User: Which surface of the target, large ribosomal subunit protein uL18 from a Candidatus Dojkabacteria bacterium, does this minibinder cover?

Target: MAHKKEVRRIRRKKYIRKKLSGTSERPRIFVYKSNKYLLVGVADDVTGKVLMSKRTSKDLKRAKEIGIEIGKELKKKKVTTAVFDRSGYVYHGRVQAVADGVRESGIQM

Starting binder: MSPEDRRYVRRFMRALRRRDREGTFTIDSLIRLAIDVDDEIARPLMRLLRREIRRARRRGSPERERRYRNALDTFKNIFGIDDDDDQ

Predicted starting complex, target first:
Amino acid sequence: MAHKKEVRRIRRKKYIRKKLSGTSERPRIFVYKSNKYLLVGVADDVTGKVLMSKRTSKDLKRAKEIGIEIGKELKKKKVTTAVFDRSGYVYHGRVQAVADGVRESGIQM
Amino acid sequence: MSPEDRRYVRRFMRALRRRDREGTFTIDSLIRLAIDVDDEIARPLMRLLRREIRRARRRGSPERERRYRNALDTFKNIFGIDDDDDQ
């Protein structure tokens, strides 16, 4: 009992995932939902700057379209990779649609 | 601007300053604060934020000036406002 718990704790410490953090070369794409809006943004966490964002209605069709638009803008800036941050939301519905749109535009996540 | 809009803008600015004092002046915190701001009050809000930036410069607070300029840039992105529009 005690030995198994300690081994599990040690393994967890060893495999602590990197905090989701964006850089200029591999920025963080994030999603927030409110009562009124879906917001998709792109962050460089090293500089603390939002590189771009789009705020739109919460319907599913717009969620994918925004993902595609964000990806196209990133490619214009010669950014081809990103990390997707679901911001604590379940990876489903509109959140998934955004990610699908970004990938469809050619951004590697 | 209506009296209700002026109250909203003052509340927003108080909430922003509180986040600054509490050390939660992060990208994600700023997004959550601004996500529901209506387009009608976005420009007046930006004007007040620019005043805060000028005040920080006059008081010799370059770190505060920088933090609030970053917040301004973040809010411009959310609201879809380009630089140096109408004053």

Expert: It covers a sheet bearing the target's F30, Y32, L39 and V50, bordered by basic R28, K36, K49 and R55. The binder's second and fourth helices and a loop face this surface. All structures and binding effects here are computed estimates, untested by experiment. Each step is compared with the reference, the best design so far.

User: What does R32Y/V37Q do?

Expert: It is predicted to weaken binding greatly. The binder's helical R32 rests against the target's Y32, whereas tyrosine finds no lasting partner. In the loop, Q37 keeps valine's backbone hydrogen bond to the target's R55. Either replacement could be responsible.

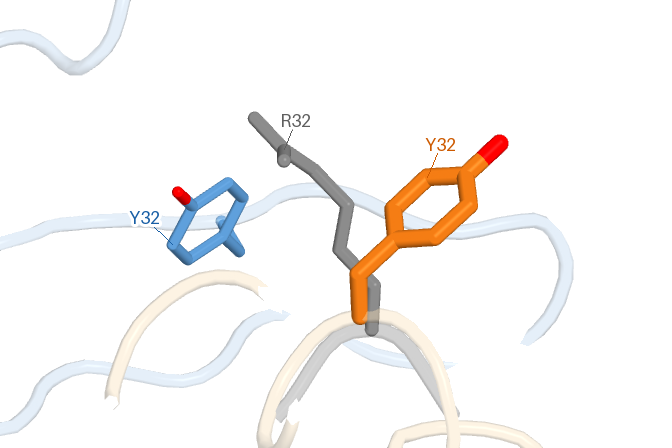
R32Y near the target's Y32, with the old side chain gray, the new one orange and target residues blue. Throughout, dashed lines are the polar contacts of just the one model drawn; the discussion ignores those that don't recur across predictions.

User: And D36L/V37Q, both in the loop?

Expert: This ranks far lower. The binder's D36 hydrogen-bonds to the target's S34 and lies against K36; leucine's side chain cannot form that bond and only grazes S34. The backbone bonds from binder positions 35 and 37 to the target's R55 also disappear, suggesting a displaced loop.

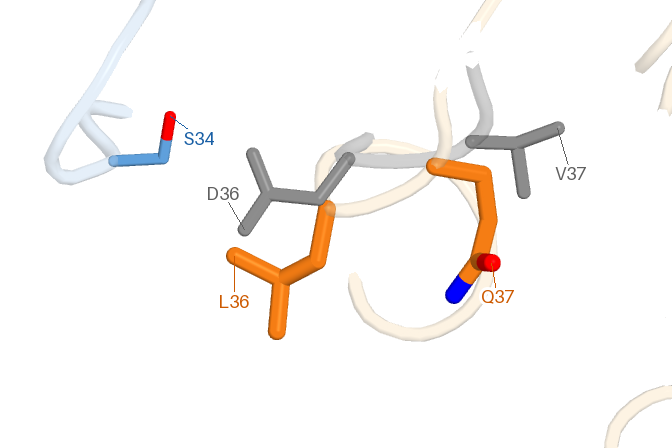
D36L/V37Q near the target's S34, with the old binder overlaid on the new pose.

User: What about D28N/D36G?

Expert: Predicted binding is sharply reduced. The binder's D28, in the second helix, forms a salt bridge with the target's R28 and a hydrogen bond with Y32. Neutral asparagine retains only a hydrogen bond to R28, while glycine gives up the bond to the target's S34.

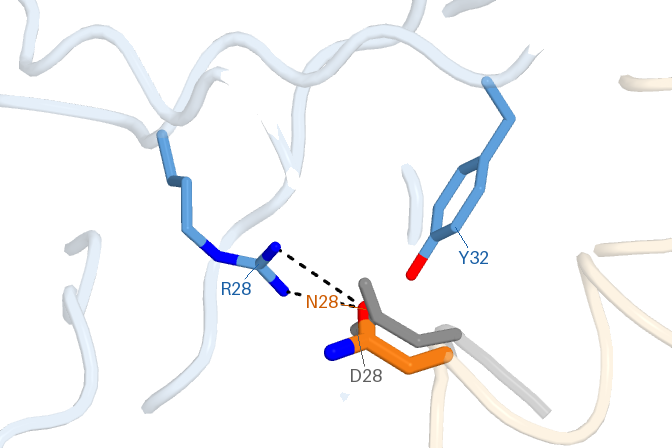
D28N with the target's R28 and Y32.

User: How does D28Y/F79H fare?

Expert: It ranks much lower, and its placement is too uncertain to describe contacts. Tyrosine removes the charge that pairs with the target's R28, while the binder's F79, in the fourth helix, only skims the target's R55 in the reference.

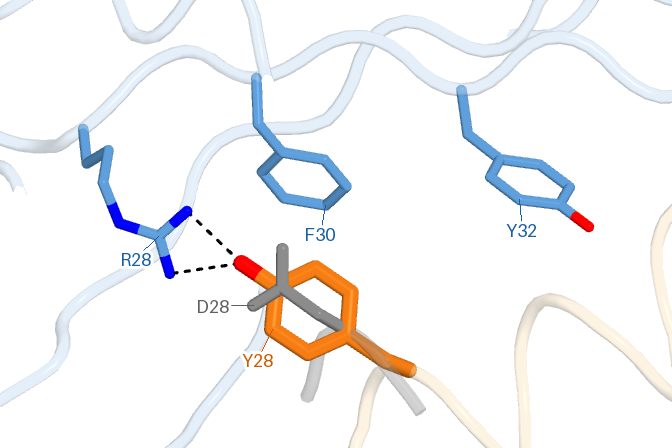
D28Y with the target's R28, F30 and Y32.

User: And R32Y/D36S?

Expert: This is expected to be a weaker binder. Tyrosine again loses arginine's contact with the target's Y32. Serine, though polar, does not reproduce aspartate's hydrogen bond to the target's S34.

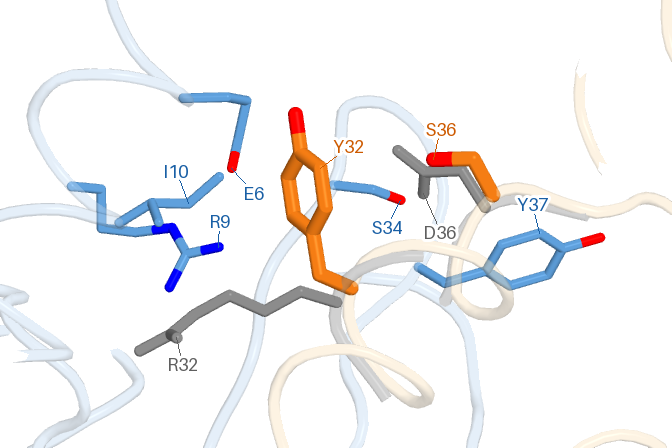
R32Y/D36S with the target's E6, R9, I10, S34 and Y37, the old binder overlaid on the new pose.

User: What happens with D28E/D73A?

Expert: Predicted binding is reduced. Glutamate keeps the salt bridge to the target's R28 but loses Y32, so side-chain length may matter alongside charge. Alanine also removes a faint contact between the binder's fourth helix and the target's K49.

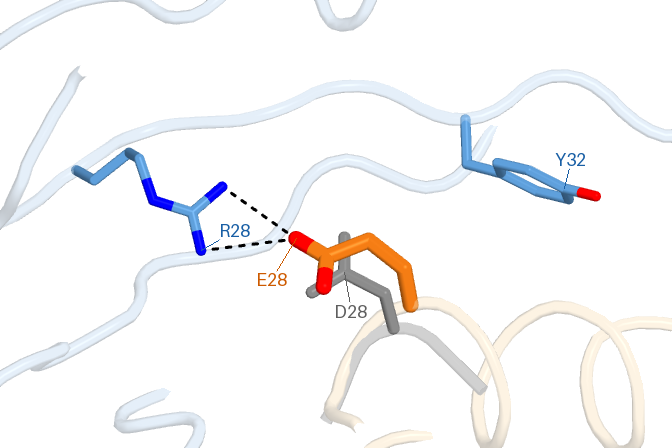
D28E with the target's R28 and Y32.

User: What about I31W/I78Y?

Expert: The pair is predicted to weaken binding severely, with no reliable placement. In the reference, the binder's I31 nestles among the target's F30, Y32 and L39, and its I78 meets L39 and R55. Large rings may not fit where both helices meet the sheet.

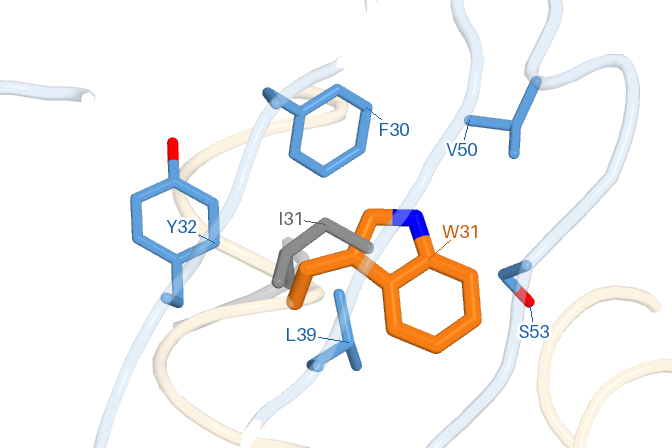
I31W with the target's F30, Y32, L39, V50 and S53.

User: And I27W/I78R?

Expert: It ranks far lower, and how it would sit is unclear. The binder's I27, in the second helix, lies against the target's F30, G48, K49 and V50, where tryptophan may be too bulky. Arginine at 78 could bring positive charge near the target's R55.

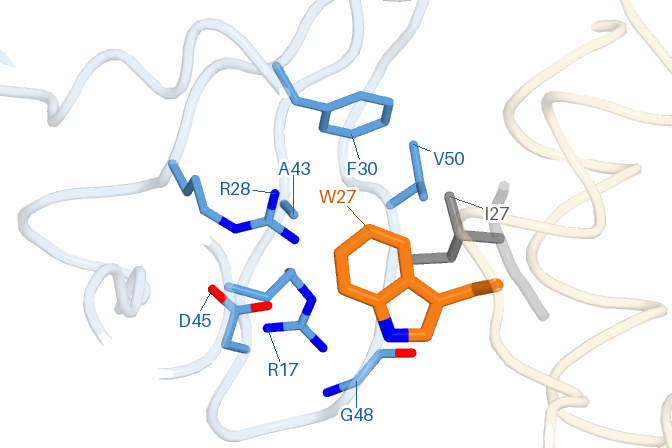
I27W with the target's R17, R28, F30, A43, D45, G48 and V50.

User: What does I35W/D39Q do?

Expert: A much weaker binder is expected. The binder's helical I35 touches the target's Y32, S34 and L39; tryptophan keeps Y32 and the backbone bond to R55 but trades S34 and L39 for K33. In the loop, glutamine reduces D39's salt bridge with the target's R55 to a hydrogen bond.

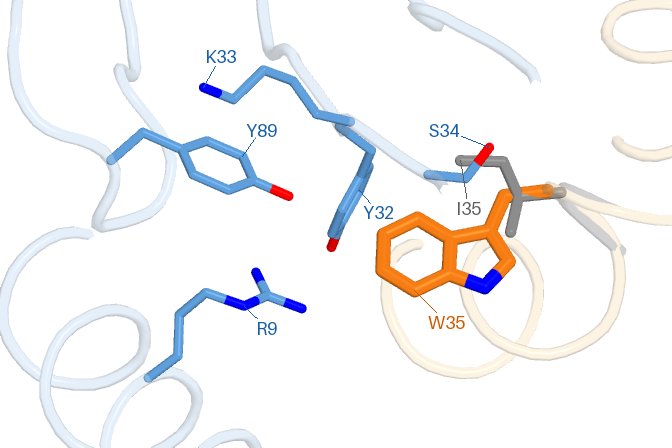
I35W with the target's R9, Y32, K33, S34 and Y89, the old binder overlaid on the new pose.

User: And N70Q/I78T, in the fourth helix?

Expert: Predicted binding is essentially unchanged. Glutamine loses asparagine's hydrogen bond to the target's K49. Threonine leaves the target's L39 but stays against R55 and adds a backbone bond to it, which may compensate. The reference remains the starting design.

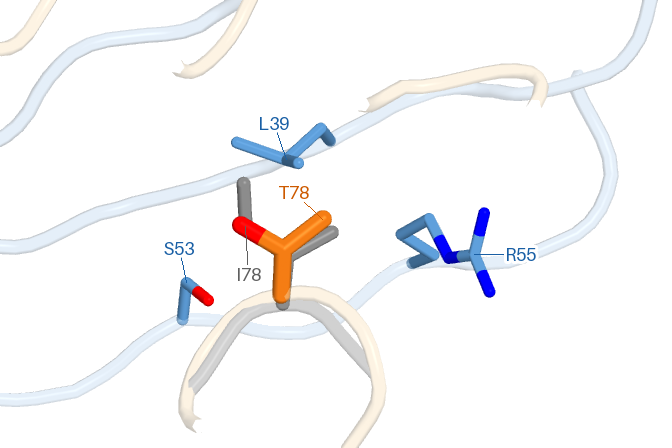
I78T with the target's L39, S53 and R55, the old binder overlaid on the new pose.

User: What about A34I/F79L?

Expert: This is predicted to strengthen binding and becomes the reference. Both positions, in the second and fourth helices, only brush the target's R55 before and after, so their contacts do not explain the gain. Elsewhere, the binder's N70 gains a hydrogen bond to the target's G48 backbone and its N77 one to S53, although some nonpolar contacts go. The helices may settle differently.

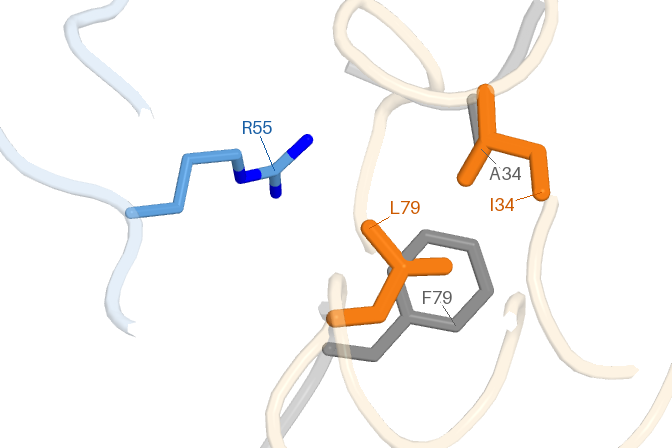
A34I/F79L near the target's R55.

User: How does R32V/N77T compare?

Expert: It ranks about level, so the reference stays. Valine largely loses arginine's contact with the target's Y32. Threonine, in the fourth helix, gives up hydrogen bonds to the target's S53 and leans on V50 and M52. The binder's D39 loses its salt bridge to the target's R55, while D73 gains one to K49, possibly an offset.

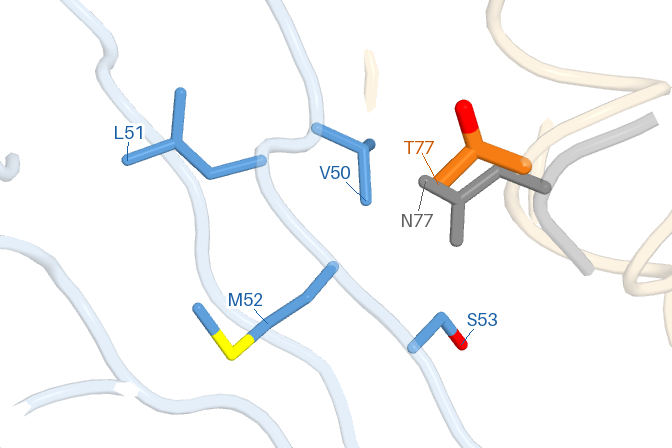
N77T with the target's V50, L51, M52 and S53.

User: And T24Y/L79Q?

Expert: Predicted binding is reduced. Loop position 24 barely reaches the target's R12 with either side chain, and 79 stays marginal to R55. The effect may be indirect: the binder's D28 loses the target's Y32, and its V37 loses the backbone bond to R55.

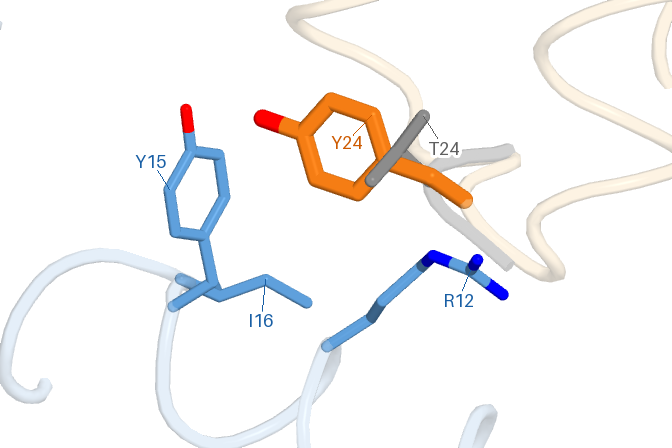
T24Y with the target's R12, Y15 and I16, the old binder overlaid on the new pose.

User: What happens with D28W/D39N?

Expert: It ranks far lower. Tryptophan lies against the target's K13, F30 and Y32 but forfeits aspartate's salt bridges to K19 and R28. Asparagine keeps only a hydrogen bond to the target's R55. Removing both charges probably suits this basic surface poorly.

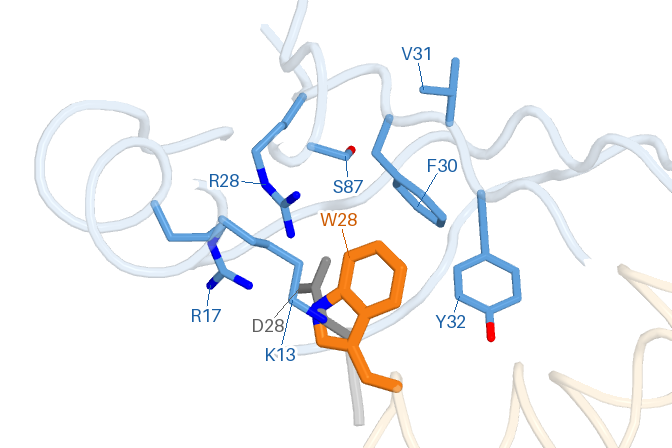
D28W with the target's K13, R17, R28, F30, V31, Y32 and S87.

User: And F25M/N77S?

Expert: Predicted binding is improved, and this becomes the reference. Loop position 25 has no persistent target contact either way. Serine leaves the target's M52 but still hydrogen-bonds to S53, and the binder's I78 gains a backbone bond to S53. A smaller side chain may let the helix approach, though neither replacement can be credited alone.

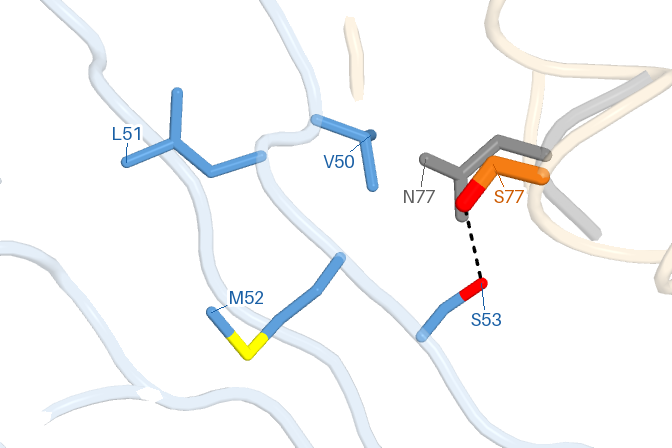
N77S with the target's V50, L51, M52 and S53.

User: What about I27R/L79A?

Expert: This is expected to be a far weaker binder, with no dependable pose. The reference's I27 sits against the target's A43, G48 and K49, a site that may reject a long, charged side chain. Alanine at 79 could also loosen the binder's own packing.

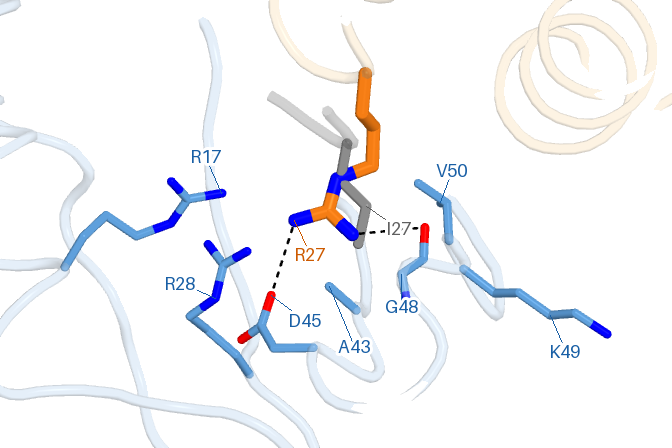
I27R with the target's R17, R28, A43, D45, G48, K49 and V50.

User: Which design ranks highest overall?

Expert: The one carrying F25M/A34I/N77S/F79L, which ranks far above the start and has a confidently predicted interface.

Final binder: MSPEDRRYVRRFMRALRRRDREGTMTIDSLIRLIIDVDDEIARPLMRLLRREIRRARRRGSPERERRYRNALDTFKSILGIDDDDDQ

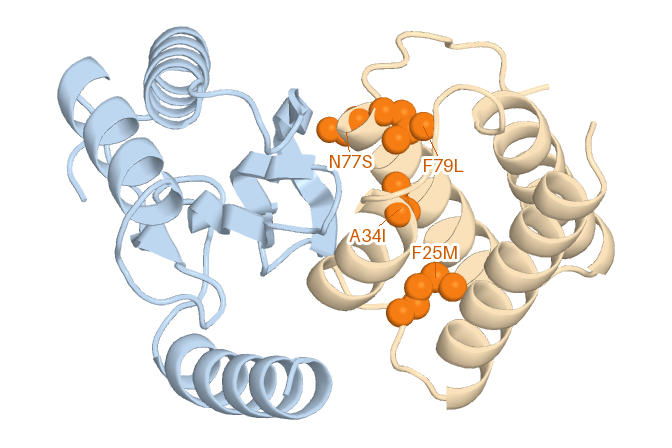
The whole final complex, with the target pale blue, the binder pale orange and side chains that differ from the start as orange spheres.

User: What does this target want from a binder?

Expert: Replacements come in pairs, so single-position preferences are inferences. The predictions favor isoleucine at binder positions 27, 31 and 35, covering the target's A43, F30, Y32 and L39. Around them, they favor aspartates: binder D28 meets the target's K13, R17, R28 and Y32, D36 meets S34, D38 meets K36, and D39 meets R55, although that last bridge can be lost without an overall predicted penalty.

They also favor backbone bonds to the target's R55 and S53, and serine at binder position 77 together with M25. At the binder's margin, I34 with L79 is favored, while V32 and T78 appear tolerated in their pairings. The predictions argue against large aromatics at binder positions 27, 28, 31, 32, 35 and 78, arginine at 27 or 78, and giving up aspartate at 28 or 36.